Editing a minibinder against a Thermocladium exosome protein

An aspartate lying just beyond a row of helical leucines marked the binding site on the target, an exosome protein from Thermocladium. All structures and binding effects described here were predicted by computation, not measured in experiments.

Target sequence: MRCRIDKIEAEAHVHATEDQGRVVRALMNALGPGFDYEATSAQGHYGNPITIVRAVVDRSNGCPDRVASRLISMLGELDRQLLVLTADDRMEGGRLYLRLNKQAAYLGSMRLDDGGDVVRLIIYFNPGIAWGRDAKSLIGELVGQ

Starting binder sequence: NKSKKFRKLLKNVQELYKGGEKPEEMAKLFDKVFRSFIKSKGVSPEDRKEIKEIYLSFLKAAQ

Backbone model:
Amino acid sequence: MRCRIDKIEAEAHVHATEDQGRVVRALMNALGPGFDYEATSAQGHYGNPITIVRAVVDRSNGCPDRVASRLISMLGELDRQLLVLTADDRMEGGRLYLRLNKQAAYLGSMRLDDGGDVVRLIIYFNPGIAWGRDAKSLIGELVGQ
Amino acid sequence: NKSKKFRKLLKNVQELYKGGEKPEEMAKLFDKVFRSFIKSKGVSPEDRKEIKEIYLSFLKAAQ
Repeated sequence: MRCRIDKIEAEAHVHATEDQGRVVRALMNALGPGFDYEATSAQGHYGNPITIVRAVVDRSNGCPDRVASRLISMLGELDRQLLVLTADDRMEGGRLYLRLNKQAAYLGSMRLDDGGDVVRLIIYFNPGIAWGRDAKSLIGELVGQ
Repeated sequence: NKSKKFRKLLKNVQELYKGGEKPEEMAKLFDKVFRSFIKSKGVSPEDRKEIKEIYLSFLKAAQ
């Protein structure tokens, strides 16, 4: 079977008041077991220090499809419906942008959250799969699996 | 513009529940769509006010 997804990038911010281990746990709960992350230092909007934790899943880790399918299966039905209903706002150029509640993810739950302090994911669909497809149809297939 | 898109989304929710069999689930999805929309970038204070008015009118109609 060919992979439908080429890559998944996931990232979250560790603010100065947060425990990095908890934020990494949120990130890893979204991706599932067996992935490494990198941490880098940065400055927030007001120059305050933050750490960015980031992981990349690509074909060298097996088909990223299984990571996406697991994540979607963990969403509640209302969140899956929201994802389909708002598909046009979440897809651009064969890329699906997802935002998950960071605290919920730390606790092991996947919950959509369109706020600013989230676990962010970019799902890169294979161009041959995404070509000519509207966002609602493509995301609807992902949700229905 | 944003308020027109929001209204269309809530009408799509109504269509999903057109049988009237699950009014509590419909109301929950209205709320999720509303909360997602007001958090999104580019929503002005005027847009938020209009979106809230639309949301409340759909909730009232769902009773």

The binder had 63 residues, so every higher residue number below belongs to the target. Initially, its first helix paired K5 with that aspartate, D89, and hydrogen-bonded Y17 to Q81. On its second helix, K28, L29, K32 and S36 covered the leucines L78, L82 and L85, while K32 and K39 formed salt bridges with D79 and D113, respectively.

Variant 1. The edit K to S at position 39 was predicted to reduce affinity. Binder K39 had paired with target D113 and rested against D114, and without it the binder could not be placed reliably. The lysine probably helped anchor this design to the acidic loop. The starting sequence remained the working design.

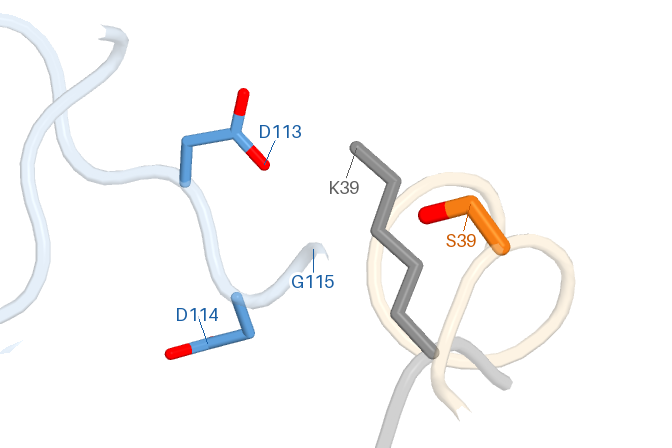
K to S at position 39 near target D113 and D114, with the old side chain gray, the new one orange and target residues blue. In every panel, a dashed line is a polar contact in that particular model; the discussion ignores those that don't recur across predictions.

Variant 2. With S to F at position 36, the complex was expected to form far more readily. Serine had touched target L82 and hydrogen-bonded to D114, whereas phenylalanine lay against T86, D89, R90 and D114. Even polar side chains offer carbon surfaces, and covering these apparently outweighed the loss of binder K39's salt bridge. This became the working design.

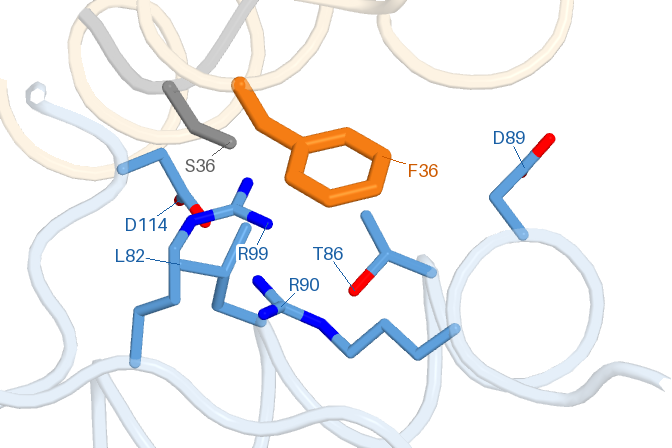
S to F at position 36 among target T86, D89, R90 and D114.

Variant 3. The edits were L to M at position 10, P to K at 23 and K to S at 39. Predicted affinity was roughly maintained. Positions 10 and 23 made no lasting target contact, while S39 hydrogen-bonded to the D114 backbone. Having already lost its salt bridge, K39 was presumably now dispensable. The edits were not kept.

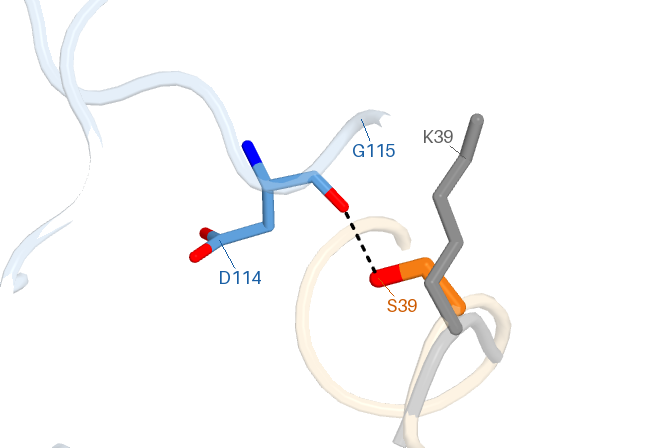
K to S at position 39 beside target D114 and G115.

Variant 4. Together, L to Q at position 9, K to I at 28 and F to M at 36 were modelled as strongly affinity-reducing. Q9 hydrogen-bonded to the backbone of target L85, and I28 and M36 retained their predecessors' partners, but binder L29 left L85. Flexible methionine may have fitted less well than a flat ring, though no edit was isolated. The working design stood.

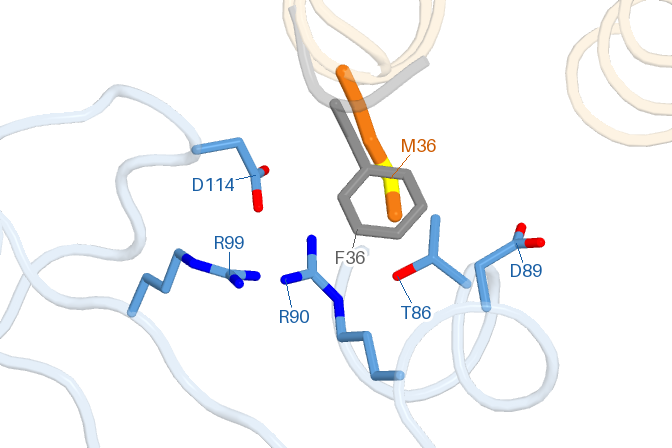
F to M at position 36 among target T86, D89, R90 and D114.

Variant 5. Given Y to K at position 17, K to P at 32 and F to Y at 36, the complex was predicted to form far less readily. The old residues had reached across the site, from L78 to D114, and the variant had no dependable binding arrangement. Proline may have disrupted the second helix, so the tyrosine could not be judged separately. Nothing was carried forward.

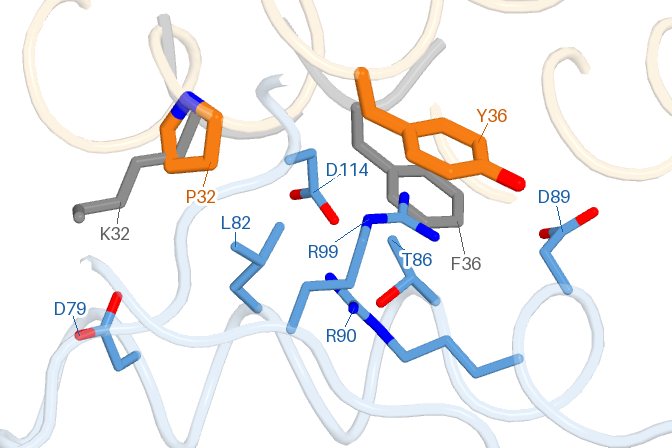
F to Y at position 36 and K to P at 32, overlaid on the earlier design's pose near target D79, L82 and R90.

Variant 6. Next came L to S at position 9, E to Y at 25 and K to L at 32. Computed affinity worsened sharply. Binder L32 still met L78 and L82 but could not pair with D79. S9 bonded to the L85 backbone and Y25 leaned on L78. The lost salt bridge may have contributed, but the contacts did not explain so large a drop. The variant was discarded.

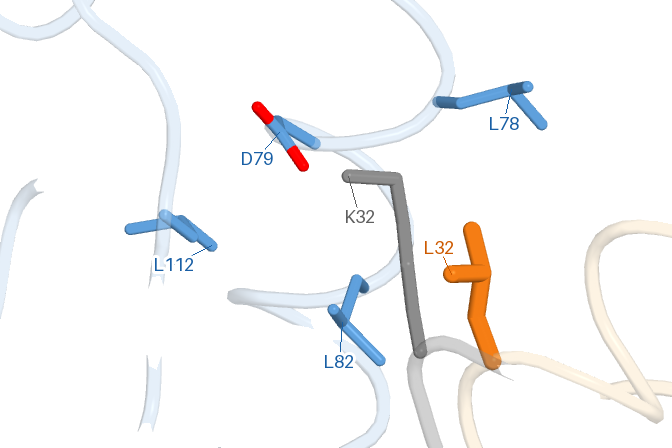
K to L at position 32 near target L78, D79 and L82.

Variant 7. The combination of K to W at position 32, V to Y at 33 and F to E at 37 greatly reduced predicted affinity. No trustworthy placement emerged. K32 had paired with target D79, V33 had grazed L82 and L85, and F37 had brushed D89. Crowding by the new rings, or repulsion between E37 and D89, could have been responsible. The working design was unchanged.

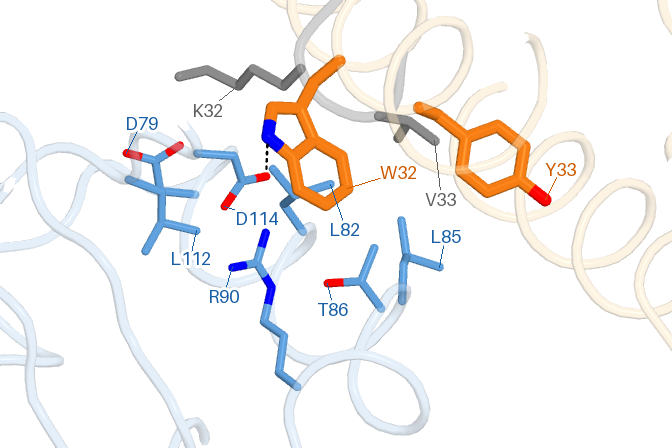
K to W at position 32 and V to Y at 33 near target D79, L82 and L85.

Variant 8. After K to Y at position 28, K to S at 39 and S to Q at 40, the complex was expected to form more readily. Y28 kept the contact with target L78 and added a hydrogen bond to D79, a double role suited to a ring bearing a hydroxyl. S39 hydrogen-bonded to R99 and met D114, while Q40 skimmed D89. Either new bond might have helped. All three edits entered the working design.

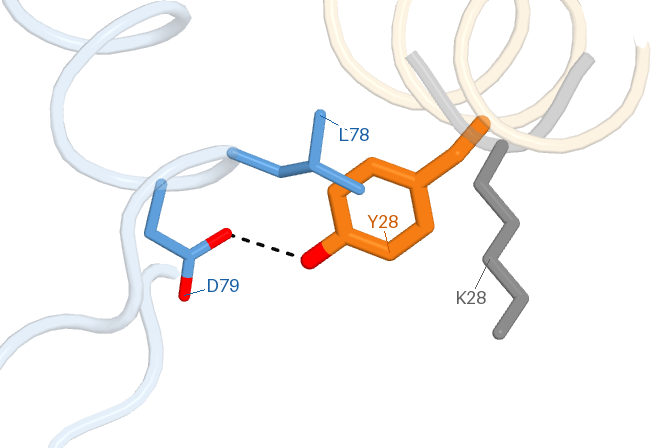
K to Y at position 28 beside target L78 and D79.

Variant 9. The edits were K to R at position 5, E to G at 25 and K to R at 32. Modelled affinity held about level. The arginines preserved the lysines' charge and their contacts with target D89 and L82. G25 largely gave up L78, while binder L9 settled against L85. None was retained.

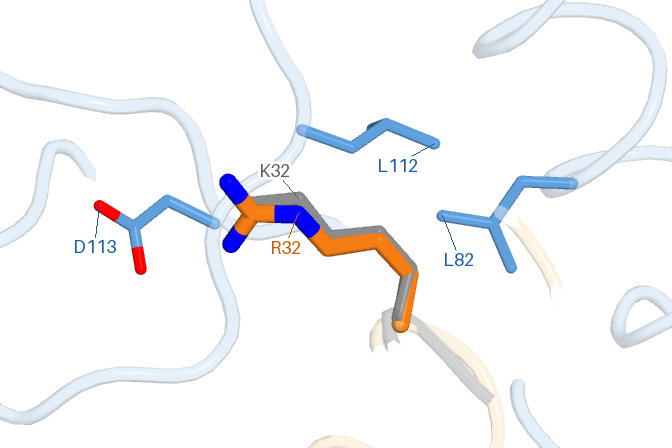
K to R at position 32 near target L82, L112 and D113.

Variant 10. Combining L to F at position 29, F to M at 36 and Q to M at 40 was predicted to weaken binding greatly. The binder shifted: M36 moved toward target L82 and L112, M40 took over T86 and D89, and F29 kept L78 but lost L82. The new arrangement seemed a poor substitute, and the variant was dropped.

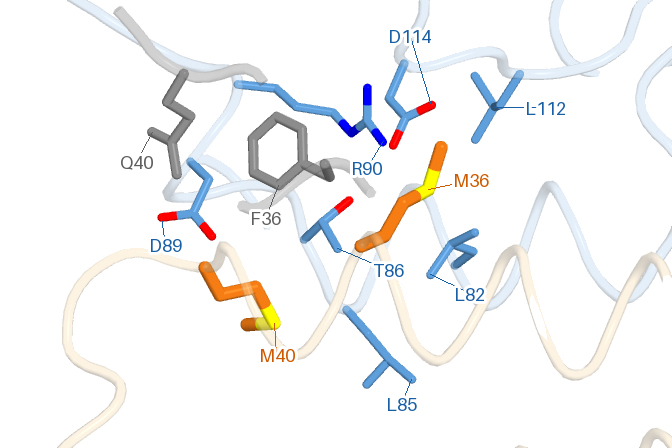
F to M at position 36 and Q to M at 40 near target L82, T86, D89 and L112.

Variant 11. With K to R at position 5, L to T at 9 and E to M at 21, the complex was predicted to form more readily. R5 preserved the D89 salt bridge, and M21 only grazed L78 and Q81. Binder T9, L16 and L29 closed onto target L85, and F37 onto D89, although Y17 lost its bond to Q81. Fuller burial of L85 plausibly explained the joint gain. This became the working design.

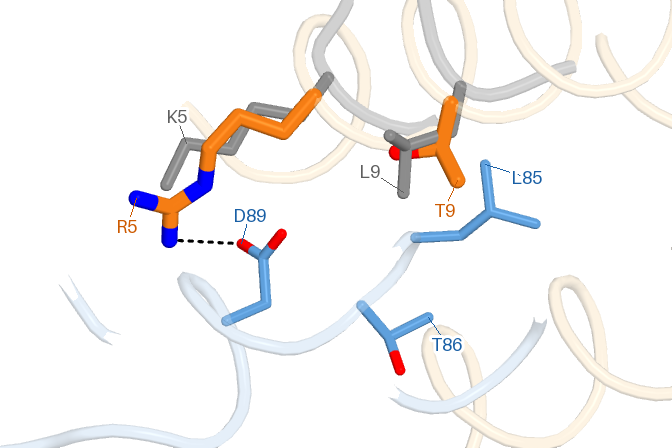
K to R at position 5 and L to T at 9 beside target L85, T86 and D89.

Variant 12. Then came R to K at position 5, M to I at 21 and Y to E at 28. Computed affinity worsened. K5 kept only the salt bridge to D89, I21 stayed peripheral, and E28 met L78 without bonding to D79. Repulsion between E28 and D79 may have mattered, as may the withdrawal of binder V13 and L16 from L85. The edits were rejected.

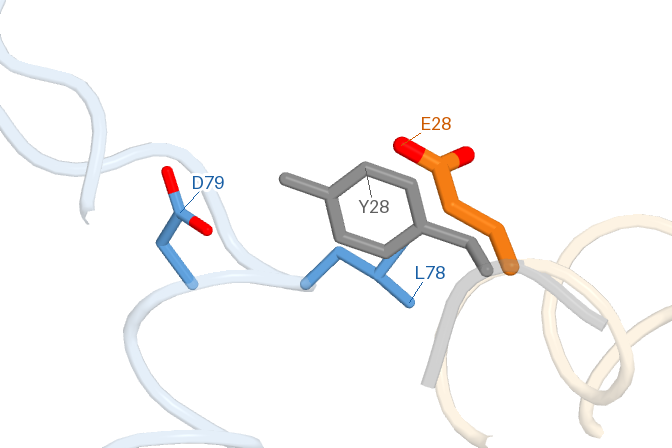
Y to E at position 28 beside target L78 and D79.

Variant 13. Together, N to Q at position 12, M to L at 21 and K to R at 32 were modelled as roughly affinity-neutral. Q12 and L21 remained marginal. R32 gained salt bridges to target D79 and D114 and a hydrogen bond to the L112 backbone, but binder F36 lost D114, perhaps offsetting them. The working design stood.

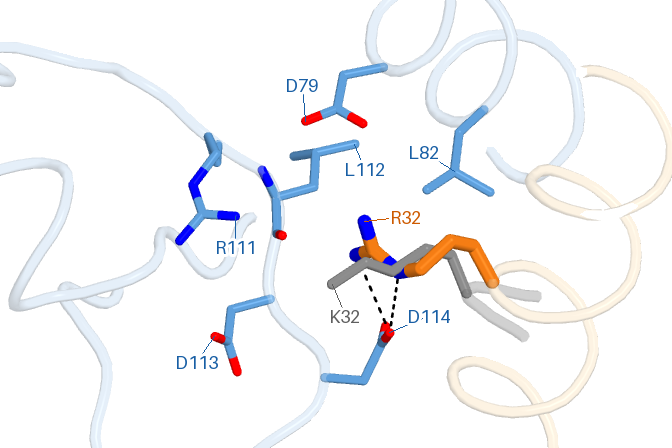
K to R at position 32 among target D79, L82, L112 and D114.

Variant 14. Given R to G at position 5, L to F at 29 and F to N at 36, the complex was expected to form far less readily. Its geometry became uncertain. The edits removed the D89 salt bridge, a leucine touching L78, L82 and L85, and the ring beside T86 and R90. Any of these losses could have mattered, and no edit was kept.

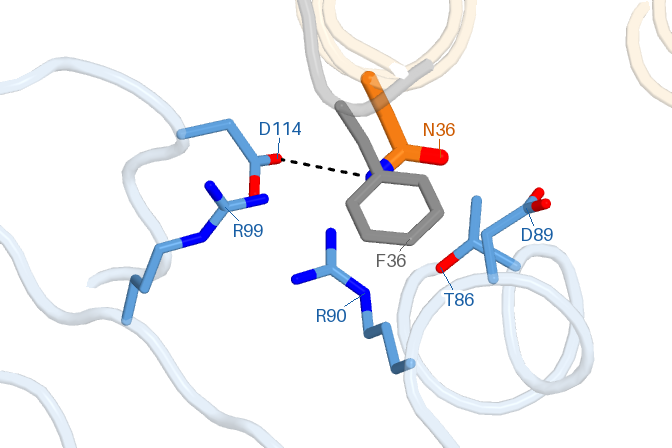
F to N at position 36 near target T86, D89, R90 and D114.

Variant 15. The edits were E to D at position 15, K to R at 32 and S to T at 44. Predicted affinity was essentially maintained. Positions 15 and 44 had no stable target partners, and R32 reproduced its contacts from variant 13. Exposed salt bridges compete with water, which may explain why they added little. The working design was again unchanged.

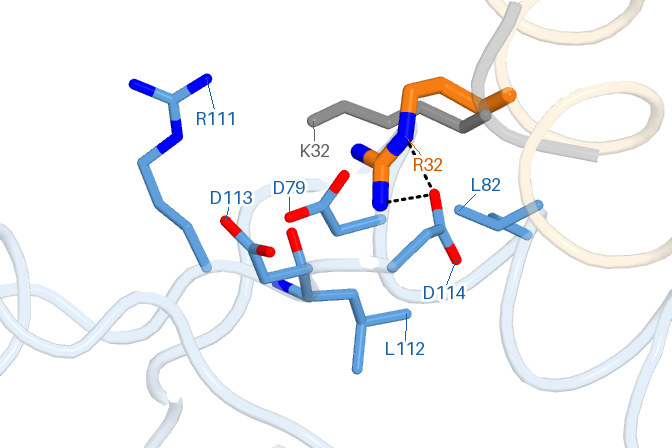
K to R at position 32 near target D79, L112 and D114.

Variant 16. The edit L to H at position 16 was predicted to reduce affinity. Leucine had rested on target L85, but histidine scarcely reached it, and binder V13 lost contact too. The more polar ring probably loosened this hydrophobic cluster, and L16 was retained.

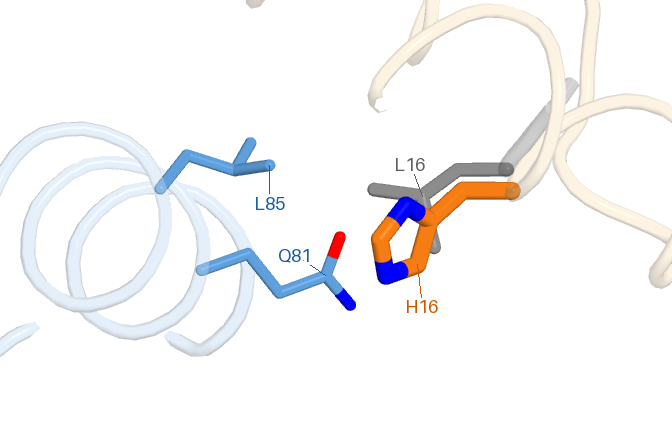
L to H at position 16 near target Q81 and L85.

The best design was variant 11, which also carried the edits of variants 2 and 8. It had a confidently modelled interface and was predicted to bind far better than the start.

Final sequence: NKSKRFRKTLKNVQELYKGGMKPEEMAYLFDKVFRFFISQKGVSPEDRKEIKEIYLSFLKAAQ

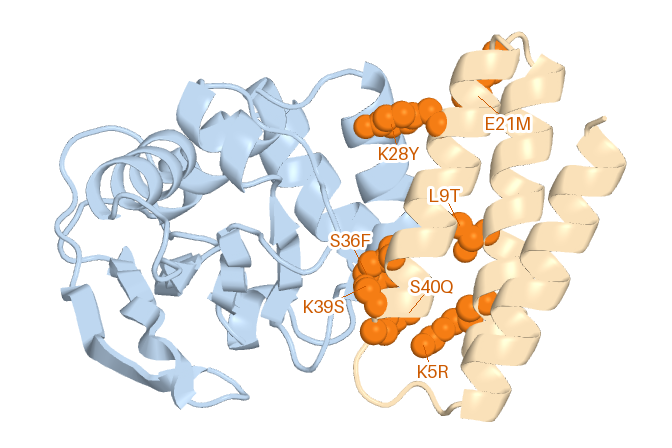
The final complex, with the target pale blue, the binder pale orange and side chains that differ from the start as orange spheres.

For this target, the predictions most clearly favored phenylalanine at binder position 36, against T86, D89, R90 and D114. They also favored largely nonpolar cover for the target's leucines, with T9, V13 and L16 around L85, and L29 spanning L78, L82 and L85. Around this core, they favored a positive residue at position 5 for D89, lysine or arginine at 32 against L82, and, as edits made together, tyrosine at 28 for L78 and D79 and serine at 39 for R99. Serine at 39 was tolerated only in designs with F36.

The predictions disfavored histidine at 16 and every combination that replaced F36, enlarged L29, removed the positive charge at 32 or put glutamate at 28, although those combinations left individual blame uncertain. Extra salt bridges were not enough to improve predicted binding.